The binder, a nanobody, covered a largely acidic patch of Rpo5, a subunit of archaeal DNA-directed RNA polymerase. The patch combined helical surface, rich in aspartate and glutamate, with neighboring strand and loop residues that included a lysine and an arginine.

Target sequence: MLKTEILQHNLVPEHTILSDEEAEKVLLDMNITEDQLPKILPNDPVVKAIEAKEGDILKITTKSQTAGIFVKYRIVRR

Starting nanobody: QVQLQESGGGLVQTGGSLRLSCKASGRDFSNYAMAWSRQAPGKQREFVASISRSGSLIYYSGSVKGRFTVSRDNAKETVYLQMNDLKPEDSAVYYCAARRGPTGLQNLDAYDYWGRGTQVTVSS

Predicted structure:
Amino acid sequence: MLKTEILQHNLVPEHTILSDEEAEKVLLDMNITEDQLPKILPNDPVVKAIEAKEGDILKITTKSQTAGIFVKYRIVRR
Amino acid sequence: QVQLQESGGGLVQTGGSLRLSCKASGRDFSNYAMAWSRQAPGKQREFVASISRSGSLIYYSGSVKGRFTVSRDNAKETVYLQMNDLKPEDSAVYYCAARRGPTGLQNLDAYDYWGRGTQVTVSS
Repeated sequence: MLKTEILQHNLVPEHTILSDEEAEKVLLDMNITEDQLPKILPNDPVVKAIEAKEGDILKITTKSQTAGIFVKYRIVRR
Repeated sequence: QVQLQESGGGLVQTGGSLRLSCKASGRDFSNYAMAWSRQAPGKQREFVASISRSGSLIYYSGSVKGRFTVSRDNAKETVYLQMNDLKPEDSAVYYCAARRGPTGLQNLDAYDYWGRGTQVTVSS
């Protein structure tokens, strides 16, 4: 599956890479550190598709027709 | 892996200036946040300044804010510390440090790679 095709698949939530400023704000707002975030591996197909690097923090947005919008965060780490 | 080498230290009079450089060798310098720390004899290591991967976030300890400026040049794989209005209490070995990722910039324990240090001595 091509990178753009995997990102457009209906079952794959939107993944975006946070800027340094966004990452700092998110962790401060949650009162946690990077070590407390769930991980996603660098070789994950979505990580490869968006060209995220080890250390990047990803914002994962899921839209449900019935439950609305859900946001969670993961860090790219082995 | 990244290796770090500081330079630019020396002896300077109170009120003087020095510019420290930290040259990185290895891959992926632009994905590292960088920090400066210092340690005087008999004292604990102290956070001085840090700069995020892009340079967009910069932090200083209260003791150096307004006098020191951290900057980076990703093309030269180098981070700098411009030290102005130096005081005897600034005398220390200054160390450069690196970590991957966007946050934890003021926590020295989060930095994985460290240089050997450069001595700064400020005379009265």

All structures and binding changes described here were predicted by computation, and none was observed experimentally. Numbering is sequential along each chain, with no antibody scheme. Residues belong to the binder unless marked as the target's. Each mutant was built on and compared with the running best, initially the starting nanobody. Mutations came in pairs, so neither could be judged alone.

## Mutant 1

S56K + T103R seemed to hurt predicted binding. In CDR2, Ser56 had hydrogen-bonded to target Glu21. In CDR3, Thr103 had nestled against target Ala23, Glu24, Leu27 and Glu34, hydrogen-bonding to the last. The mutant could not be placed reliably. Positive charge might suit an acidic surface, but these long side chains perhaps did not fit.

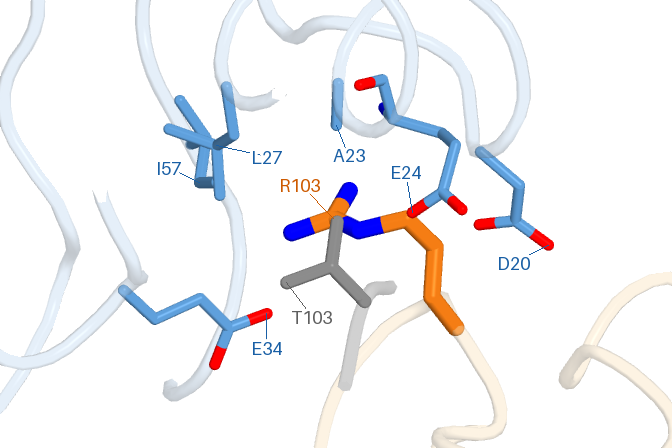
T103R overlaid on the earlier pose near target Glu24, Leu27 and Glu34, with the old side chain gray, the new one orange and target residues blue. Dashes in these pictures mark polar contacts in a single prediction; a bond that most other predictions lack is treated as absent in the text.

## Mutant 2

The predicted affinity of S56L + G101Y trailed far behind that of the running best, and its pose was uncertain. Leucine could not supply Ser56's hydroxyl bond. Gly101 in CDR3 had only grazed target Glu34 and Gly55, but may have left no room for a ring.

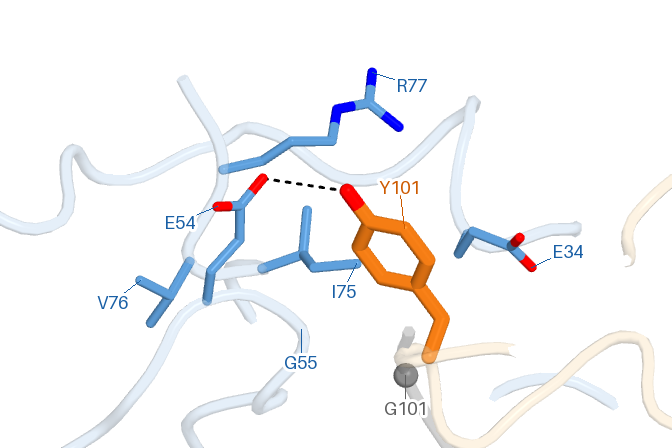
G101Y near target Glu34, Gly55 and Arg77.

## Mutant 3

Once R99E + P102T was introduced, the modelled interaction weakened sharply, leaving no dependable pose. Arg99 had formed a salt bridge with target Glu34, which a glutamate would probably repel. Pro102 had rested on target Asp20, Ala23 and Ile57, and its ring may also have stiffened CDR3.

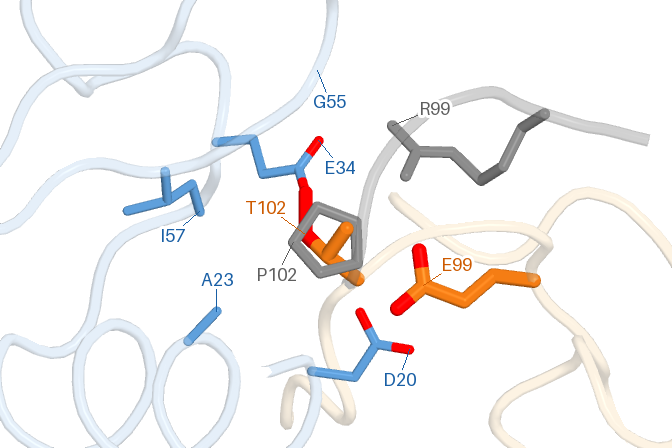
R99E and P102T with target Asp20, Ala23, Glu34 and Ile57.

## Mutant 4

Engineered into the running best, P102T + N107D loosened predicted binding. Asn107 in CDR3 had made no lasting target contact, and the pose was again unresolved. The shared P102T was a plausible culprit, while the milder loss here suggested that R99E had added to the previous one.

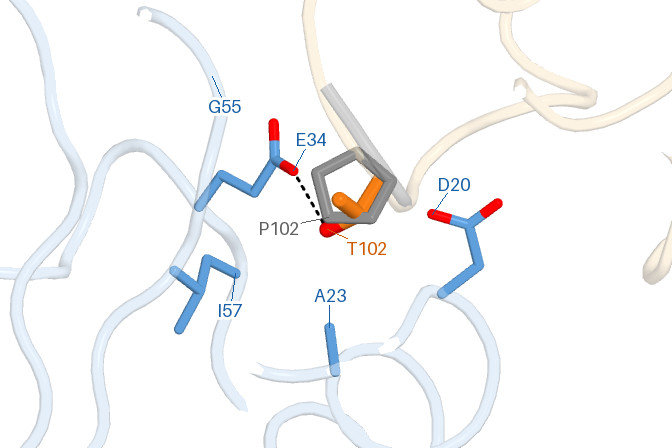
P102T beside target Asp20, Ala23 and Ile57.

## Mutant 5

The computed effect of N31Y + R100V was favorable, and this mutant became the running best. In CDR1, Tyr31 still leaned on target Lys53 but lost asparagine's hydrogen bond to the backbone of target Glu54. Val100 packed against that glutamate in place of Arg100's salt bridge, and Arg27 now bridged to it instead. The exchange may have added nonpolar contact while keeping the charge paired.

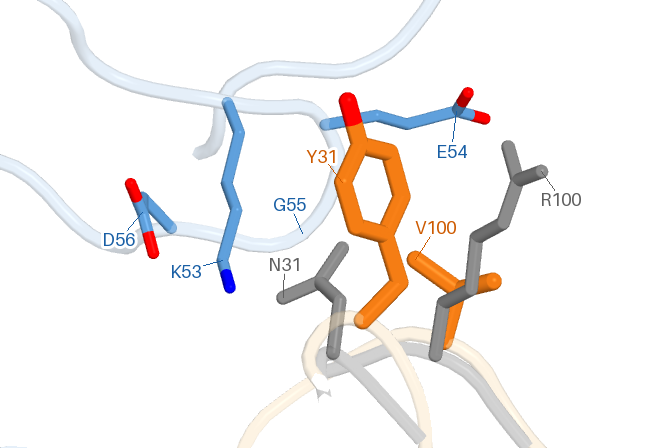
N31Y and R100V beside target Lys53 and Glu54.

## Mutant 6

V100G + T103N seemed to hurt predicted binding badly, and no trustworthy pose emerged. Glycine removed the side chain that had touched target Glu54. Asparagine could still form hydrogen bonds, but lacked the threonine methyl group that probably suited target Ala23 and Leu27.

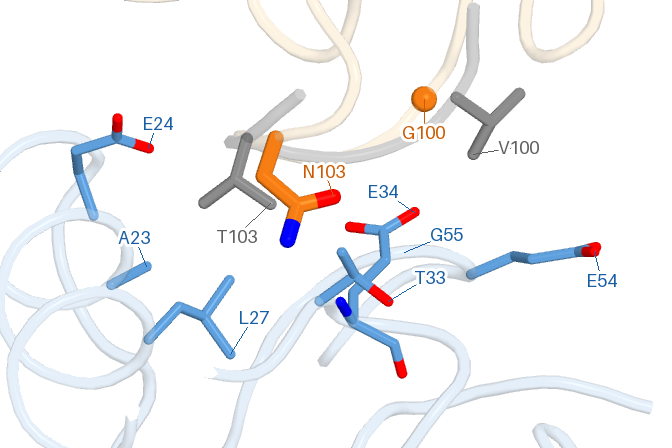
V100G and T103N with target Ala23, Leu27, Glu34 and Glu54.

## Mutant 7

The predicted affinity of Y31I + T103L exceeded that of the running best, so both mutations were carried forward. Ile31 packed on target Lys53 as tyrosine had. Leu103 kept only the packing on target Glu24 and the bond from its own backbone to target Glu34. These reduced contacts did not explain the gain.

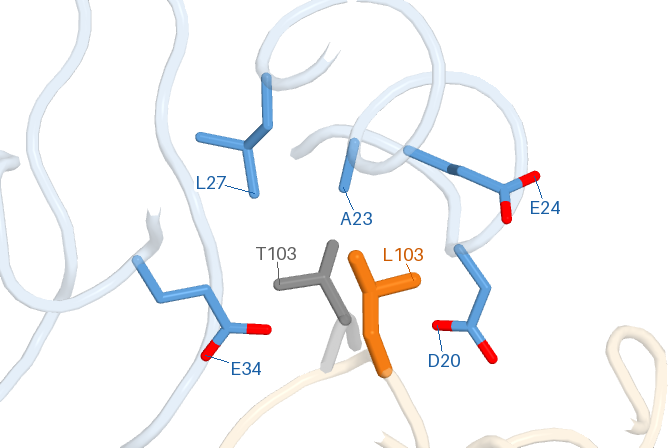
T103L near target Glu24, Leu27 and Glu34.

## Mutant 8

Once R99K + L103T was introduced, the modelled interaction strengthened, giving a new running best. Lys99 kept the salt bridge to target Glu34 without arginine's close approach to target Arg77, plausibly easing repulsion. The restored Thr103 regained its broader packing and its side-chain hydrogen bond to target Glu34, although Pro102 lost a contact with that residue.

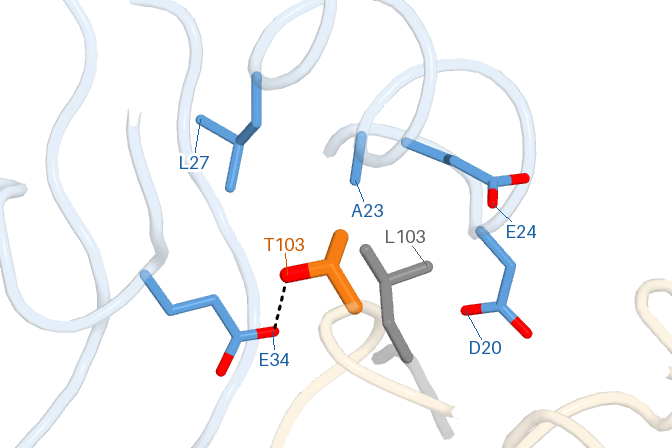
L103T among target Ala23, Glu24, Leu27 and Glu34.

## Mutant 9

Engineered into the running best, S52A + G101F greatly loosened predicted binding and left the pose in doubt. Alanine lacked the hydroxyl with which Ser52, in CDR2, had bonded to target Asp20. As in mutant 2, a ring at position 101 may have crowded the interface.

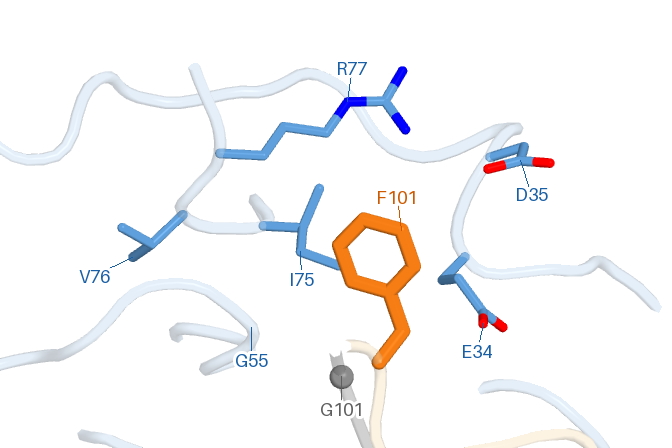
G101F near target Glu34, Gly55 and Arg77.

## Mutant 10

The computed effect of I31N + P102Y was strongly unfavorable. Tyr102 reached further, to target Leu27, Glu34 and Gly55, and Arg53 gained bonds to the target backbone. However, Asn31 no longer packed on target Lys53, and Arg27, Asp28 and Ser30 lost their links to target Glu54 and Lys53. The larger ring may have shifted the binder at CDR1's expense.

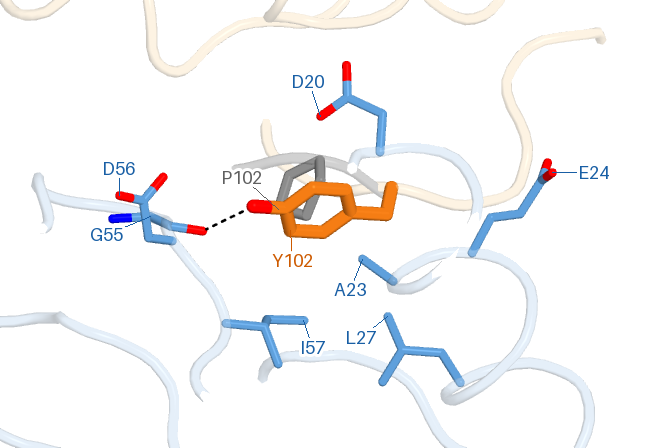
P102Y with target Asp20, Ala23, Leu27, Gly55 and Ile57.

## Mutant 11

L57A + T103I seemed to hurt predicted binding severely. Leu57 in CDR2 had lain across target Asp20, Glu21 and Glu24, whereas alanine made no steady contact. Ile103 packed like threonine but had no hydroxyl for target Glu34. Ile31 gained contact with target Glu54, but Asp28 and Ser52 lost their partners, suggesting a wider disturbance.

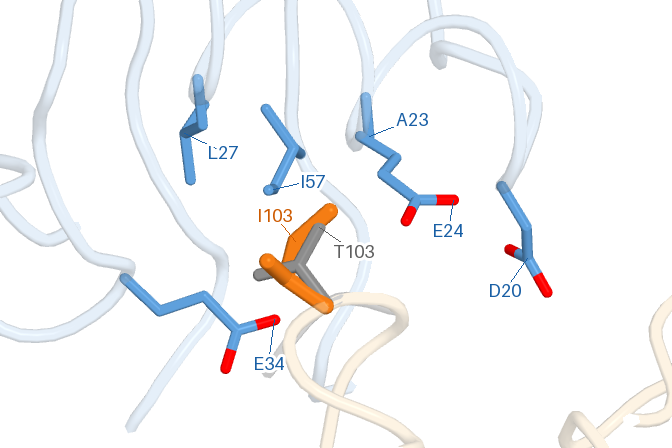
T103I among target Ala23, Glu24, Leu27 and Glu34.

## Mutant 12

The predicted affinity of S30Q + R53A fell far below that of the running best. Gln30 merely brushed target Lys53, to which serine had hydrogen-bonded. Ala53 gave up arginine's salt bridges to target Asp20 and Asp56, probably a major anchor. The Arg27 and Asp28 bridges also vanished, though Ser56 found a bond to target Asp20.

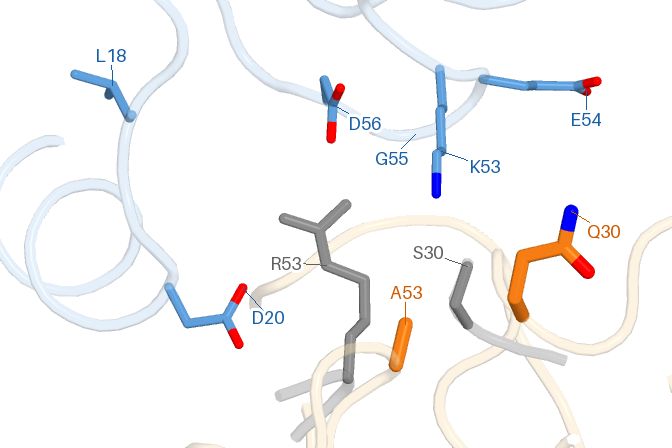
S30Q and R53A with target Asp20, Lys53 and Asp56.

## Mutant 13

Once G55Y + V100L was introduced, the modelled interaction weakened. The binder's Gly55, in CDR2, had skimmed target Asp20, and tyrosine found no stable contact. Leu100 packed on target Glu54 as valine had. The only clear loss, Ser30's bond to target Lys53, offered a partial explanation at best.

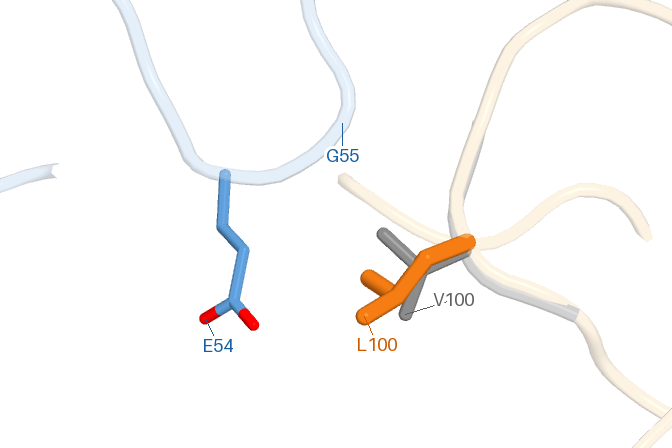
V100L beside target Glu54 and Gly55.

## Mutant 14

Engineered into the running best, Y59D + G101D loosened predicted binding drastically, with no reliable placement. Tyr59 in CDR2 had hydrogen-bonded to target Glu24. Both new carboxylates would probably face target glutamates, and position 101 may have had little room for any side chain.

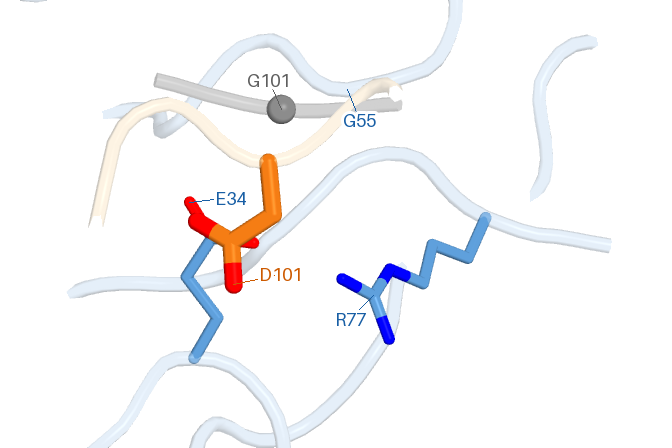
G101D overlaid on the earlier pose near target Glu34, Gly55 and Arg77.

## Mutant 15

The computed effect of I31R + V100T was unfavorable. Arg31 scarcely met target Lys53, perhaps because their charges repelled. Thr100 still packed on target Glu54 and added a hydrogen bond to target Arg77. Against that, Arg27's salt bridge, Ser30's hydrogen bond and Thr103's packing on target Glu34 were lost.

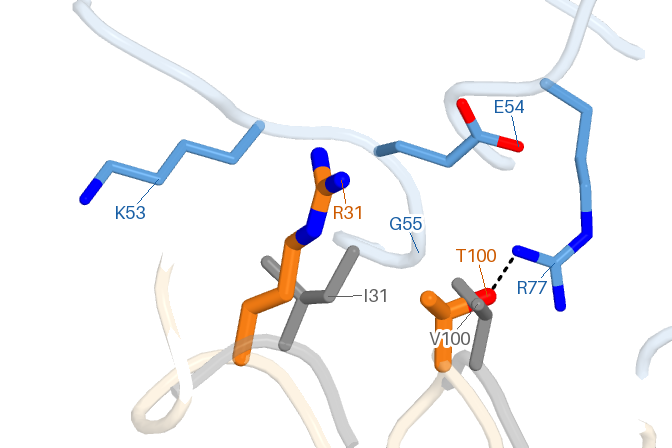
I31R and V100T with target Lys53, Glu54 and Arg77.

## Mutant 16

R53G + L57R seemed to hurt predicted binding greatly, and the pose could not be settled. Glycine removed the side chain bridging target Asp20 and Asp56, while arginine replaced leucine's packing surface. A positive charge at position 57 apparently could not stand in for these contacts.

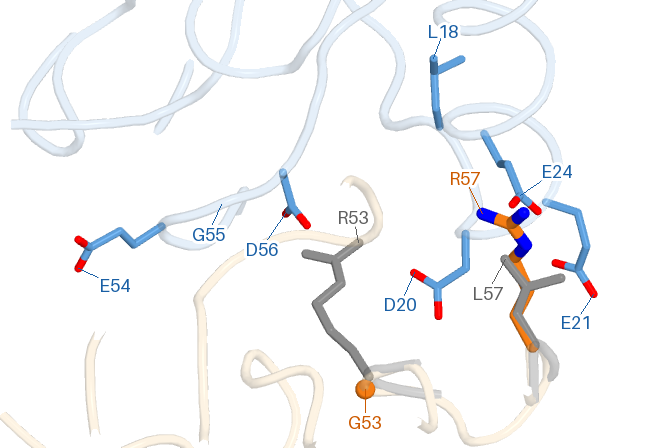
R53G and L57R overlaid on the earlier pose near target Asp20, Glu21, Glu24 and Asp56.

## Mutant 17

The predicted affinity of S54L + Y59F lagged far behind that of the running best. Ser54 had bonded to target Asp20 through both backbone and side chain, and Tyr59 to target Glu24. Their replacements hardly reached those acids, while Arg53 lost its backbone bond and Leu57 some packing. These carboxylates probably needed the missing hydroxyls.

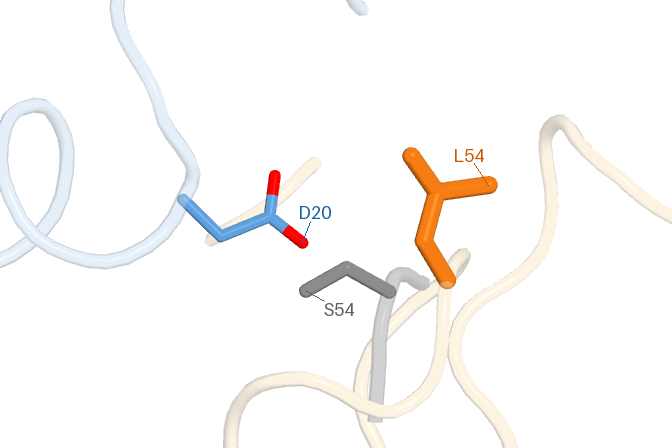
S54L beside target Asp20.

## What the target wanted

The best design overall was mutant 8, which differed from the start by N31I + R99K + R100V. It had a confidently modelled interface and was predicted to bind far better than the starting nanobody.

Final sequence: QVQLQESGGGLVQTGGSLRLSCKASGRDFSIYAMAWSRQAPGKQREFVASISRSGSLIYYSGSVKGRFTVSRDNAKETVYLQMNDLKPEDSAVYYCAAKVGPTGLQNLDAYDYWGRGTQVTVSS

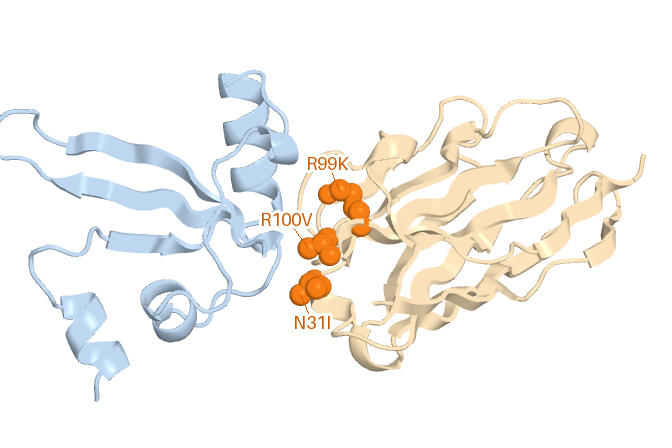
The final complex, with the target pale blue, the binder pale orange and side chains that differ from the start as orange spheres.

The predictions favored a CDR2 rich in hydrogen-bond donors: Ser52 and Ser54 for target Asp20, Ser56 for target Glu21 and Tyr59 for target Glu24. Arg53 bridged target Asp20 and Asp56, and Leu57 provided packing along the helix.

In CDR3, they favored lysine at 99 for target Glu34, a compact valine at 100 against target Glu54, glycine at 101 and proline at 102. Threonine at 103 combined packing with hydrogen bonding, although leucine also appeared in an improved mutant. In CDR1, they favored a nonpolar residue at 31 against target Lys53, with Asp28 and Ser30 engaging that lysine and Arg27 pairing with target Glu54.

With the caution that every mutation had a partner, the predictions argued against stripping CDR2 of its hydroxyls, shortening Arg53 or Leu57, replacing Gly101 or Pro102, and putting acids opposite target glutamates. Extra positive charge was no general remedy on this acidic patch, where it appeared useful only when it fitted and met a specific carboxylate.